Substitutions in a nanobody directed at heat shock protein 15

The target is heat shock protein 15 from Bacteroidota, possibly a single domain of the full protein. The site combines helices, strands and loops, with hydrophobic side chains set among charged ones.

Target sequence: MRLDKFLWSVRLFKTRSIATDECKKSRVKVNGLIAKPSKEINNSDIIEIKYHLYTKTIRIIAIPTQRISAKLVNDFILDITPVEEYAKLDMIRENTSTYKPKWKGRPTKKDRRNIDEFFTNLPKN

Starting nanobody: QVQLQESGGGLVQPGGSLRLSCAASGSIISEYILGWYRQAPGKQRELVAAITRSGYTDYADSVKGRFTISRDNAKNTVYLQMNSLKPEDTAVYYCTATDTVESVLYWGQGTQVTVSS

Numbering runs sequentially along each chain rather than by an antibody scheme. Every structure and binding effect described here is computed, not measured.

Initially, the binder's CDR1 lies against target K71, N74 and L78, and its CDR2 meets target R59, I61, N74, D75 and L78. CDR3 spans a surface that includes target K56, V73, D79, Y86 and R93, while framework residues Y37 and W107 rest on target V83. Each step modifies the parent, the best design up to that point.

Step 1. With T52L+Y56R in place, the binder is predicted to bind less well. In the parent, these CDR2 residues rest against target N74 and I61, respectively. The variant has no reliable pose. Trading an aromatic ring for a charge beside a hydrophobic residue may be costly, but the two substitutions cannot be separated.

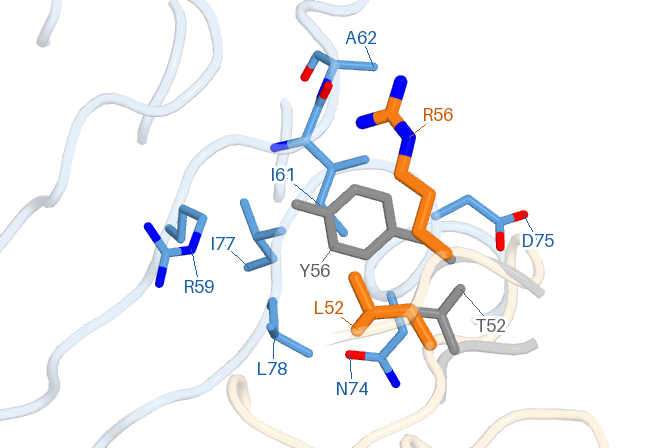
T52L+Y56R overlaid on the parent's pose near target I61 and N74, with old side chains gray, new ones orange and target residues blue. Dashes in these pictures mark polar contacts in a single prediction; the text counts only contacts that most of the models share.

Step 2. After I33V, predicted affinity is about the same. The shorter CDR1 side chain still contacts target N74 and L78, while the pose shifts and binder R45 reaches target V83. Either branched hydrophobic residue seems adequate here, and the parent keeps I33.

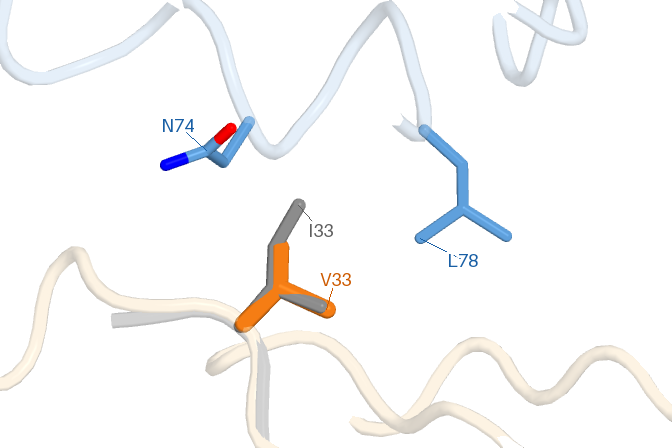
I33V beside target N74 and L78, with the old binder overlaid on the new pose.

Step 3. For Y56P+T100D+L105F, predicted binding is sharply down. The parent's Y56 and L105 contact target I61 and Y86. Its T100, in CDR3, hydrogen-bonds to target N74, makes a backbone hydrogen bond with K56 and lies against I77 and D79. The variant cannot be placed with confidence. An aspartate near target D79 could be repelled, although proline may also distort CDR2.

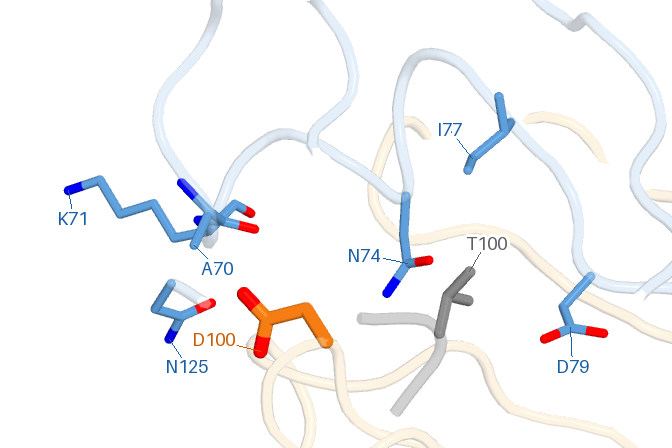
T100D overlaid on the parent's pose near target N74, I77 and D79.

Step 4. In silico, D58W looks like a major downgrade. Binder D58, in CDR2, forms a salt bridge with target R59 and touches L78. Tryptophan removes the charge and adds considerable bulk, either of which might explain why no dependable pose emerges.

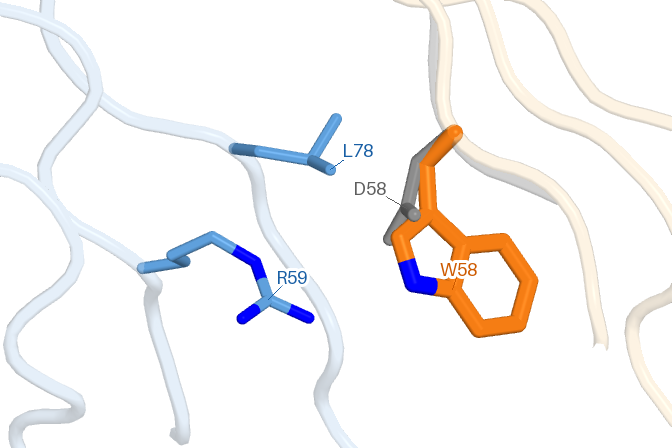
D58W overlaid on the parent's pose beside target R59 and L78.

Step 5. With V101G, predicted binding suffers greatly. The parent's valine, in CDR3, sits against target V73, whereas the glycine variant has no convincing placement. Removing the side chain presumably gives up hydrophobic contact and may also loosen the loop.

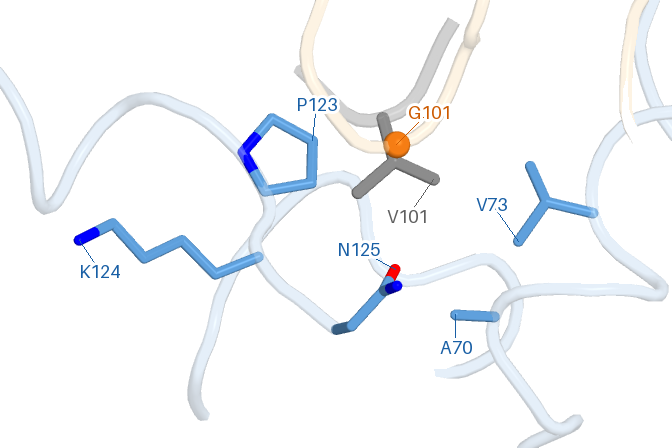
V101G overlaid on the parent's pose near target A70 and V73.

Step 6. Carrying S54G+D58S+E102D, the binder is expected to bind far worse. In the parent, S54 hydrogen-bonds to target D75, D58 pairs with target R59, and E102 makes a backbone hydrogen bond with target R93. The variant's pose is uncertain. Two polar side-chain interactions in CDR2 are removed at once, a plausible but unisolated cause.

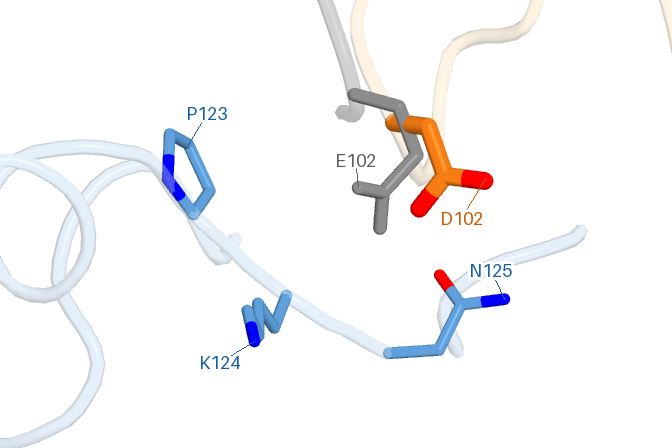
E102D overlaid on the parent's pose near target P123, K124 and N125.

Step 7. After T98E+L105V, computed affinity is much lower. These CDR3 positions contact target D79 and Y86, respectively, in the parent, and the variant yields no trustworthy pose. Glutamate may bring a negative charge too near D79, while valine offers Y86 less surface.

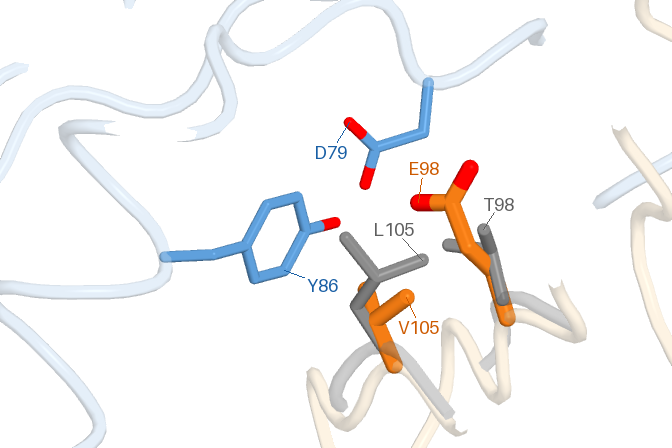
T98E+L105V overlaid on the parent's pose beside target D79 and Y86.

Step 8. For V101L, predicted binding is up. Leucine retains the contact with target V73 and also reaches target R11 and A70. Together with the glycine result, this suggests that position 101 benefits from filling a largely nonpolar space. V101L is carried forward.

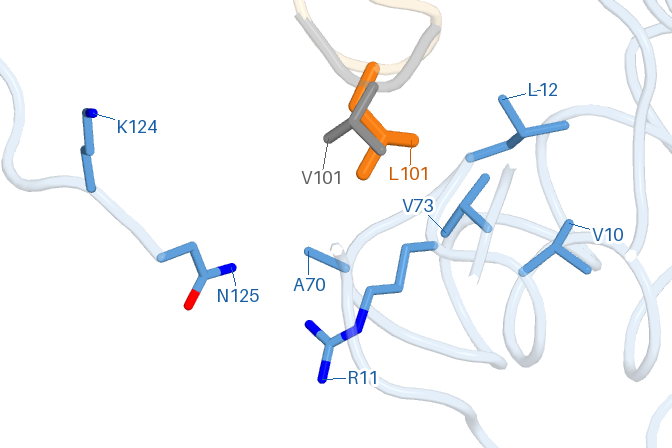
V101L near target R11, A70 and V73.

Step 9. By computation, T52G+T100N+L105F is a large step down. The parent's T52 now only grazes the target, but T100 still bonds to target K56 and N74, and L105 still meets target Y86. No reliable pose is obtained. Asparagine can hydrogen-bond but lacks threonine's shape; L105F, shared with step 3, is also a suspect.

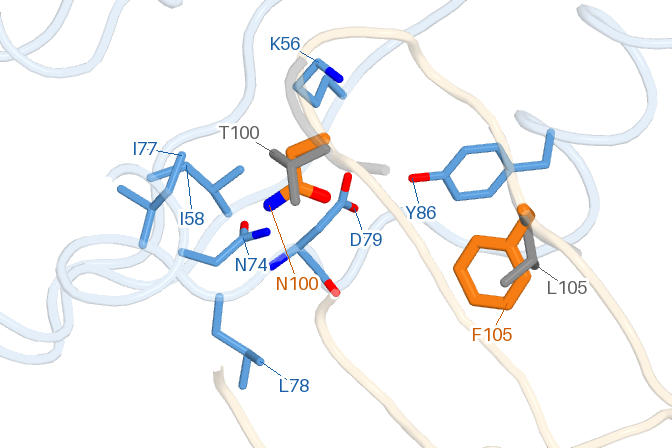
T100N+L105F overlaid on the parent's pose near target K56, N74, D79 and Y86.

Step 10. With Y32N+V104I, predicted binding improves. Position 32, in CDR1, brushes target N74 before and after. In CDR3, V104 only skims target Y86 and R93, whereas I104 packs against target R112. That contact may help, though binder E102 now lies near the like-charged target D116, and binder S54 loses its backbone hydrogen bond with target D75. The contacts do not fully explain the gain. Both substitutions enter the parent.

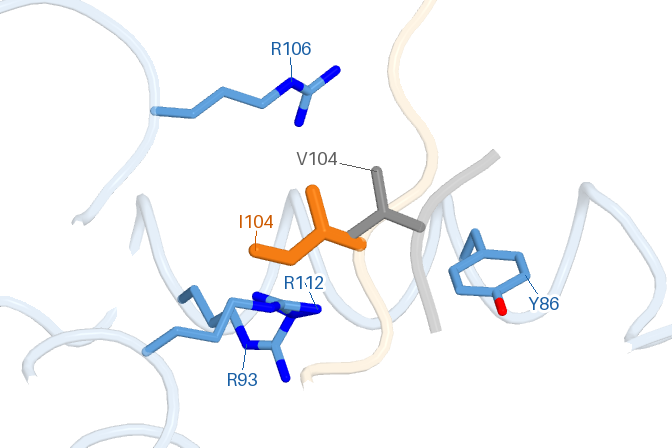
V104I near target Y86, R93 and R112.

Step 11. With T100S+E102A in place, the binder is predicted to bind much more weakly. The parent's E102 now contacts target K109 and forms a salt bridge with R113, despite nearby D116. Alanine cannot make that bridge, and serine keeps the hydroxyl of T100 but loses a methyl that may pack near target I77 and D79. The variant has no dependable pose to show which matters.

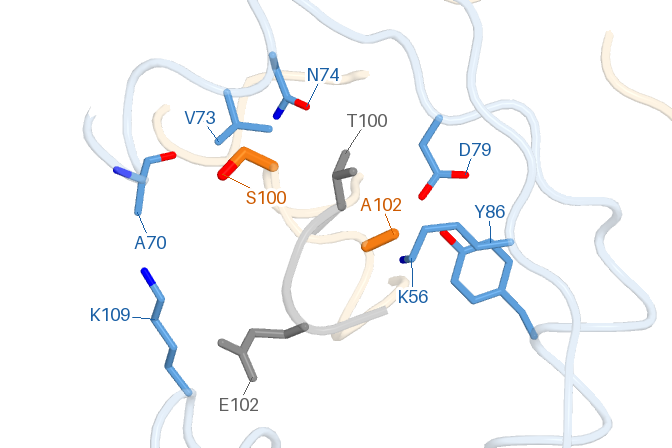
T100S+E102A overlaid on the parent's pose near target N74, D79 and K109.

Step 12. After T100I+I104T+L105V, modelled affinity is far lower. Binder I100 keeps the backbone bond with target K56 and the packing on I77 and D79, but loses the hydrogen bond to N74. Binder T104 makes only marginal contact with target R112, while V105 still meets target Y86. The lost bond and packing plausibly outweigh small gains by binder S54 and S103.

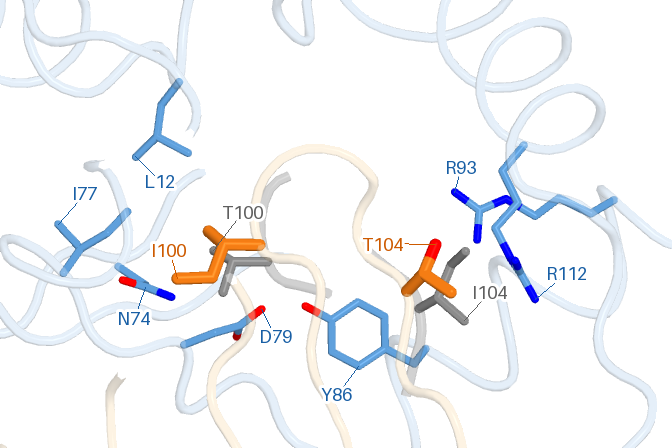
T100I+I104T near target N74, I77, D79 and R112.

Step 13. For E31D+S54R+E102Q, predicted binding rises. In CDR1, D31 preserves the contacts with target K71 and N74. Where S54 scarcely reached target D75, R54 packs against it and forms a salt bridge, joining binder R53. Binder Q102 gives up target K109 and R113, escapes the like-charge contact with D116 and regains the backbone bond with R93. Better charge matching is a likely explanation, though no substitution is isolated. All three are carried forward.

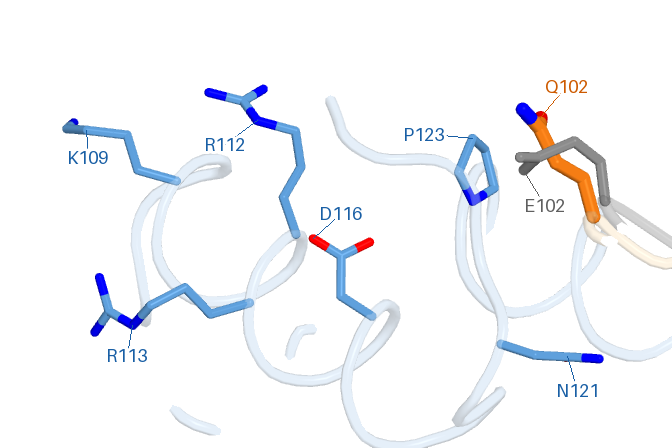
E102Q near target K109, R113 and D116.

Step 14. In silico, T52S+Y56S looks like a severe downgrade. Position 52 makes only glancing contacts either way. Binder Y56 covers both target I61 and L78, but serine reaches only I61. Binder L47 and A50 gain contacts, while I33 and S103 each lose some. Removing the ring from this hydrophobic patch is the likelier cause.

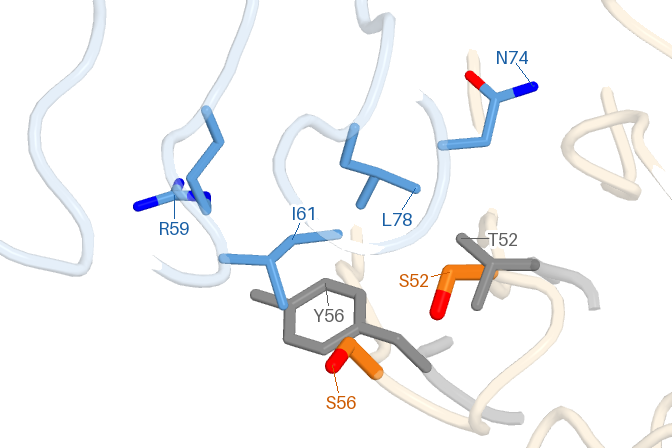
T52S+Y56S near target I61, N74 and L78.

Step 15. With R54Y, predicted binding suffers heavily. Tyrosine cannot reproduce the arginine's salt bridge with target D75, and the variant has no credible pose. Because serine served here in earlier parents, a poorly fitting ring may matter as well as the lost charge.

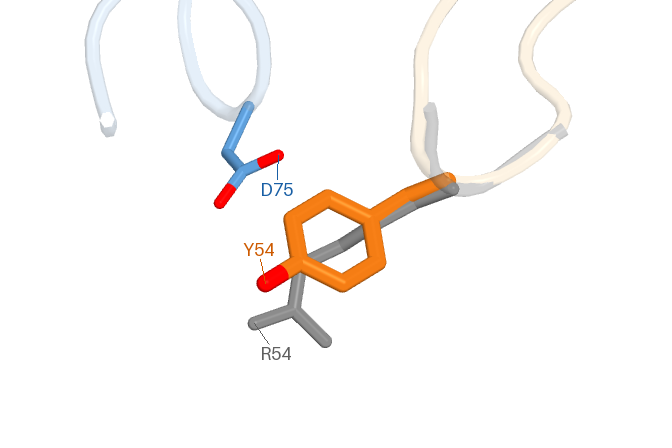
R54Y overlaid on the parent's pose beside target D75.

Step 16. Carrying R53K+R54M+D58N, the binder is expected to bind far worse. Both parent arginines form salt bridges with target D75, while binder D58 now only packs against target L78. The variant cannot be positioned reliably. Methionine removes one positive charge and lysine alters the geometry of the other, which may weaken the hold on D75.

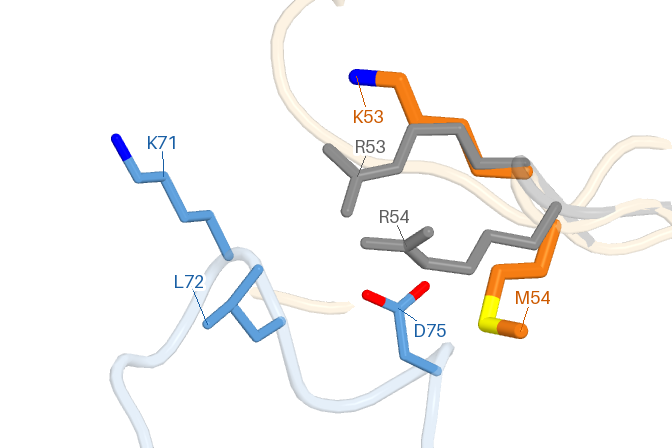
R53K+R54M overlaid on the parent's pose near target K71, L72 and D75.

Step 17. After D58N+T100L+L101W, predicted affinity is much lower, and no firm pose emerges. Leucine at 100 cannot supply a side-chain hydrogen bond to target N74. Tryptophan may overfill the space that binder L101 occupies among target R11, A70 and V73. The effect of D58N, beside target L78, remains unresolved.

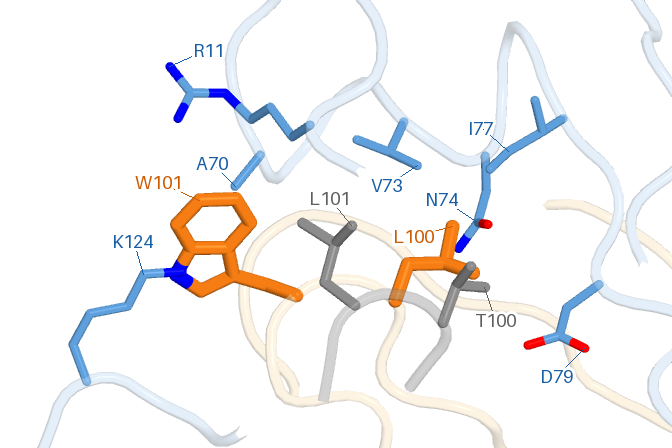
T100L+L101W overlaid on the parent's pose near target R11, A70, V73 and N74.

The best design comes from step 13 and carries E31D+Y32N+S54R+V101L+E102Q+V104I. It is predicted to bind far better than the starting nanobody, although its modelled interface is only moderately certain.

Final nanobody: QVQLQESGGGLVQPGGSLRLSCAASGSIISDNILGWYRQAPGKQRELVAAITRRGYTDYADSVKGRFTISRDNAKNTVYLQMNSLKPEDTAVYYCTATDTLQSILYWGQGTQVTVSS

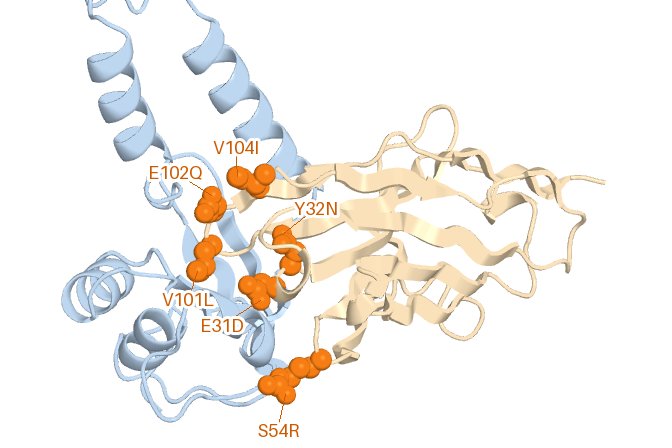
The final complex, with the target pale blue, the binder pale orange and side chains that differ from the start as orange spheres.

Against this target, the predictions favor a medium-sized aliphatic residue at binder position 101, with leucine reaching target R11, A70 and V73. They favor arginines at 53 and 54 facing target D75, and tyrosine at 56 over target I61 and L78. Threonine at 100 combines packing with a hydrogen bond to target N74; every variant replacing it fares much worse, though each also carries other substitutions. The favored design also retains D58 against target L78, S103 bonded to target Y54 and K56, L105 on target Y86, and framework aromatics on target V83. Position 33 accepts isoleucine or valine.

The clearest predicted liabilities are glycine at binder position 101, tryptophan at 58 and tyrosine at 54. More tentatively, the predictions disfavor acidic residues at 98 or 100 near target D79, loss of the ring at 56, and an oversized side chain at 101.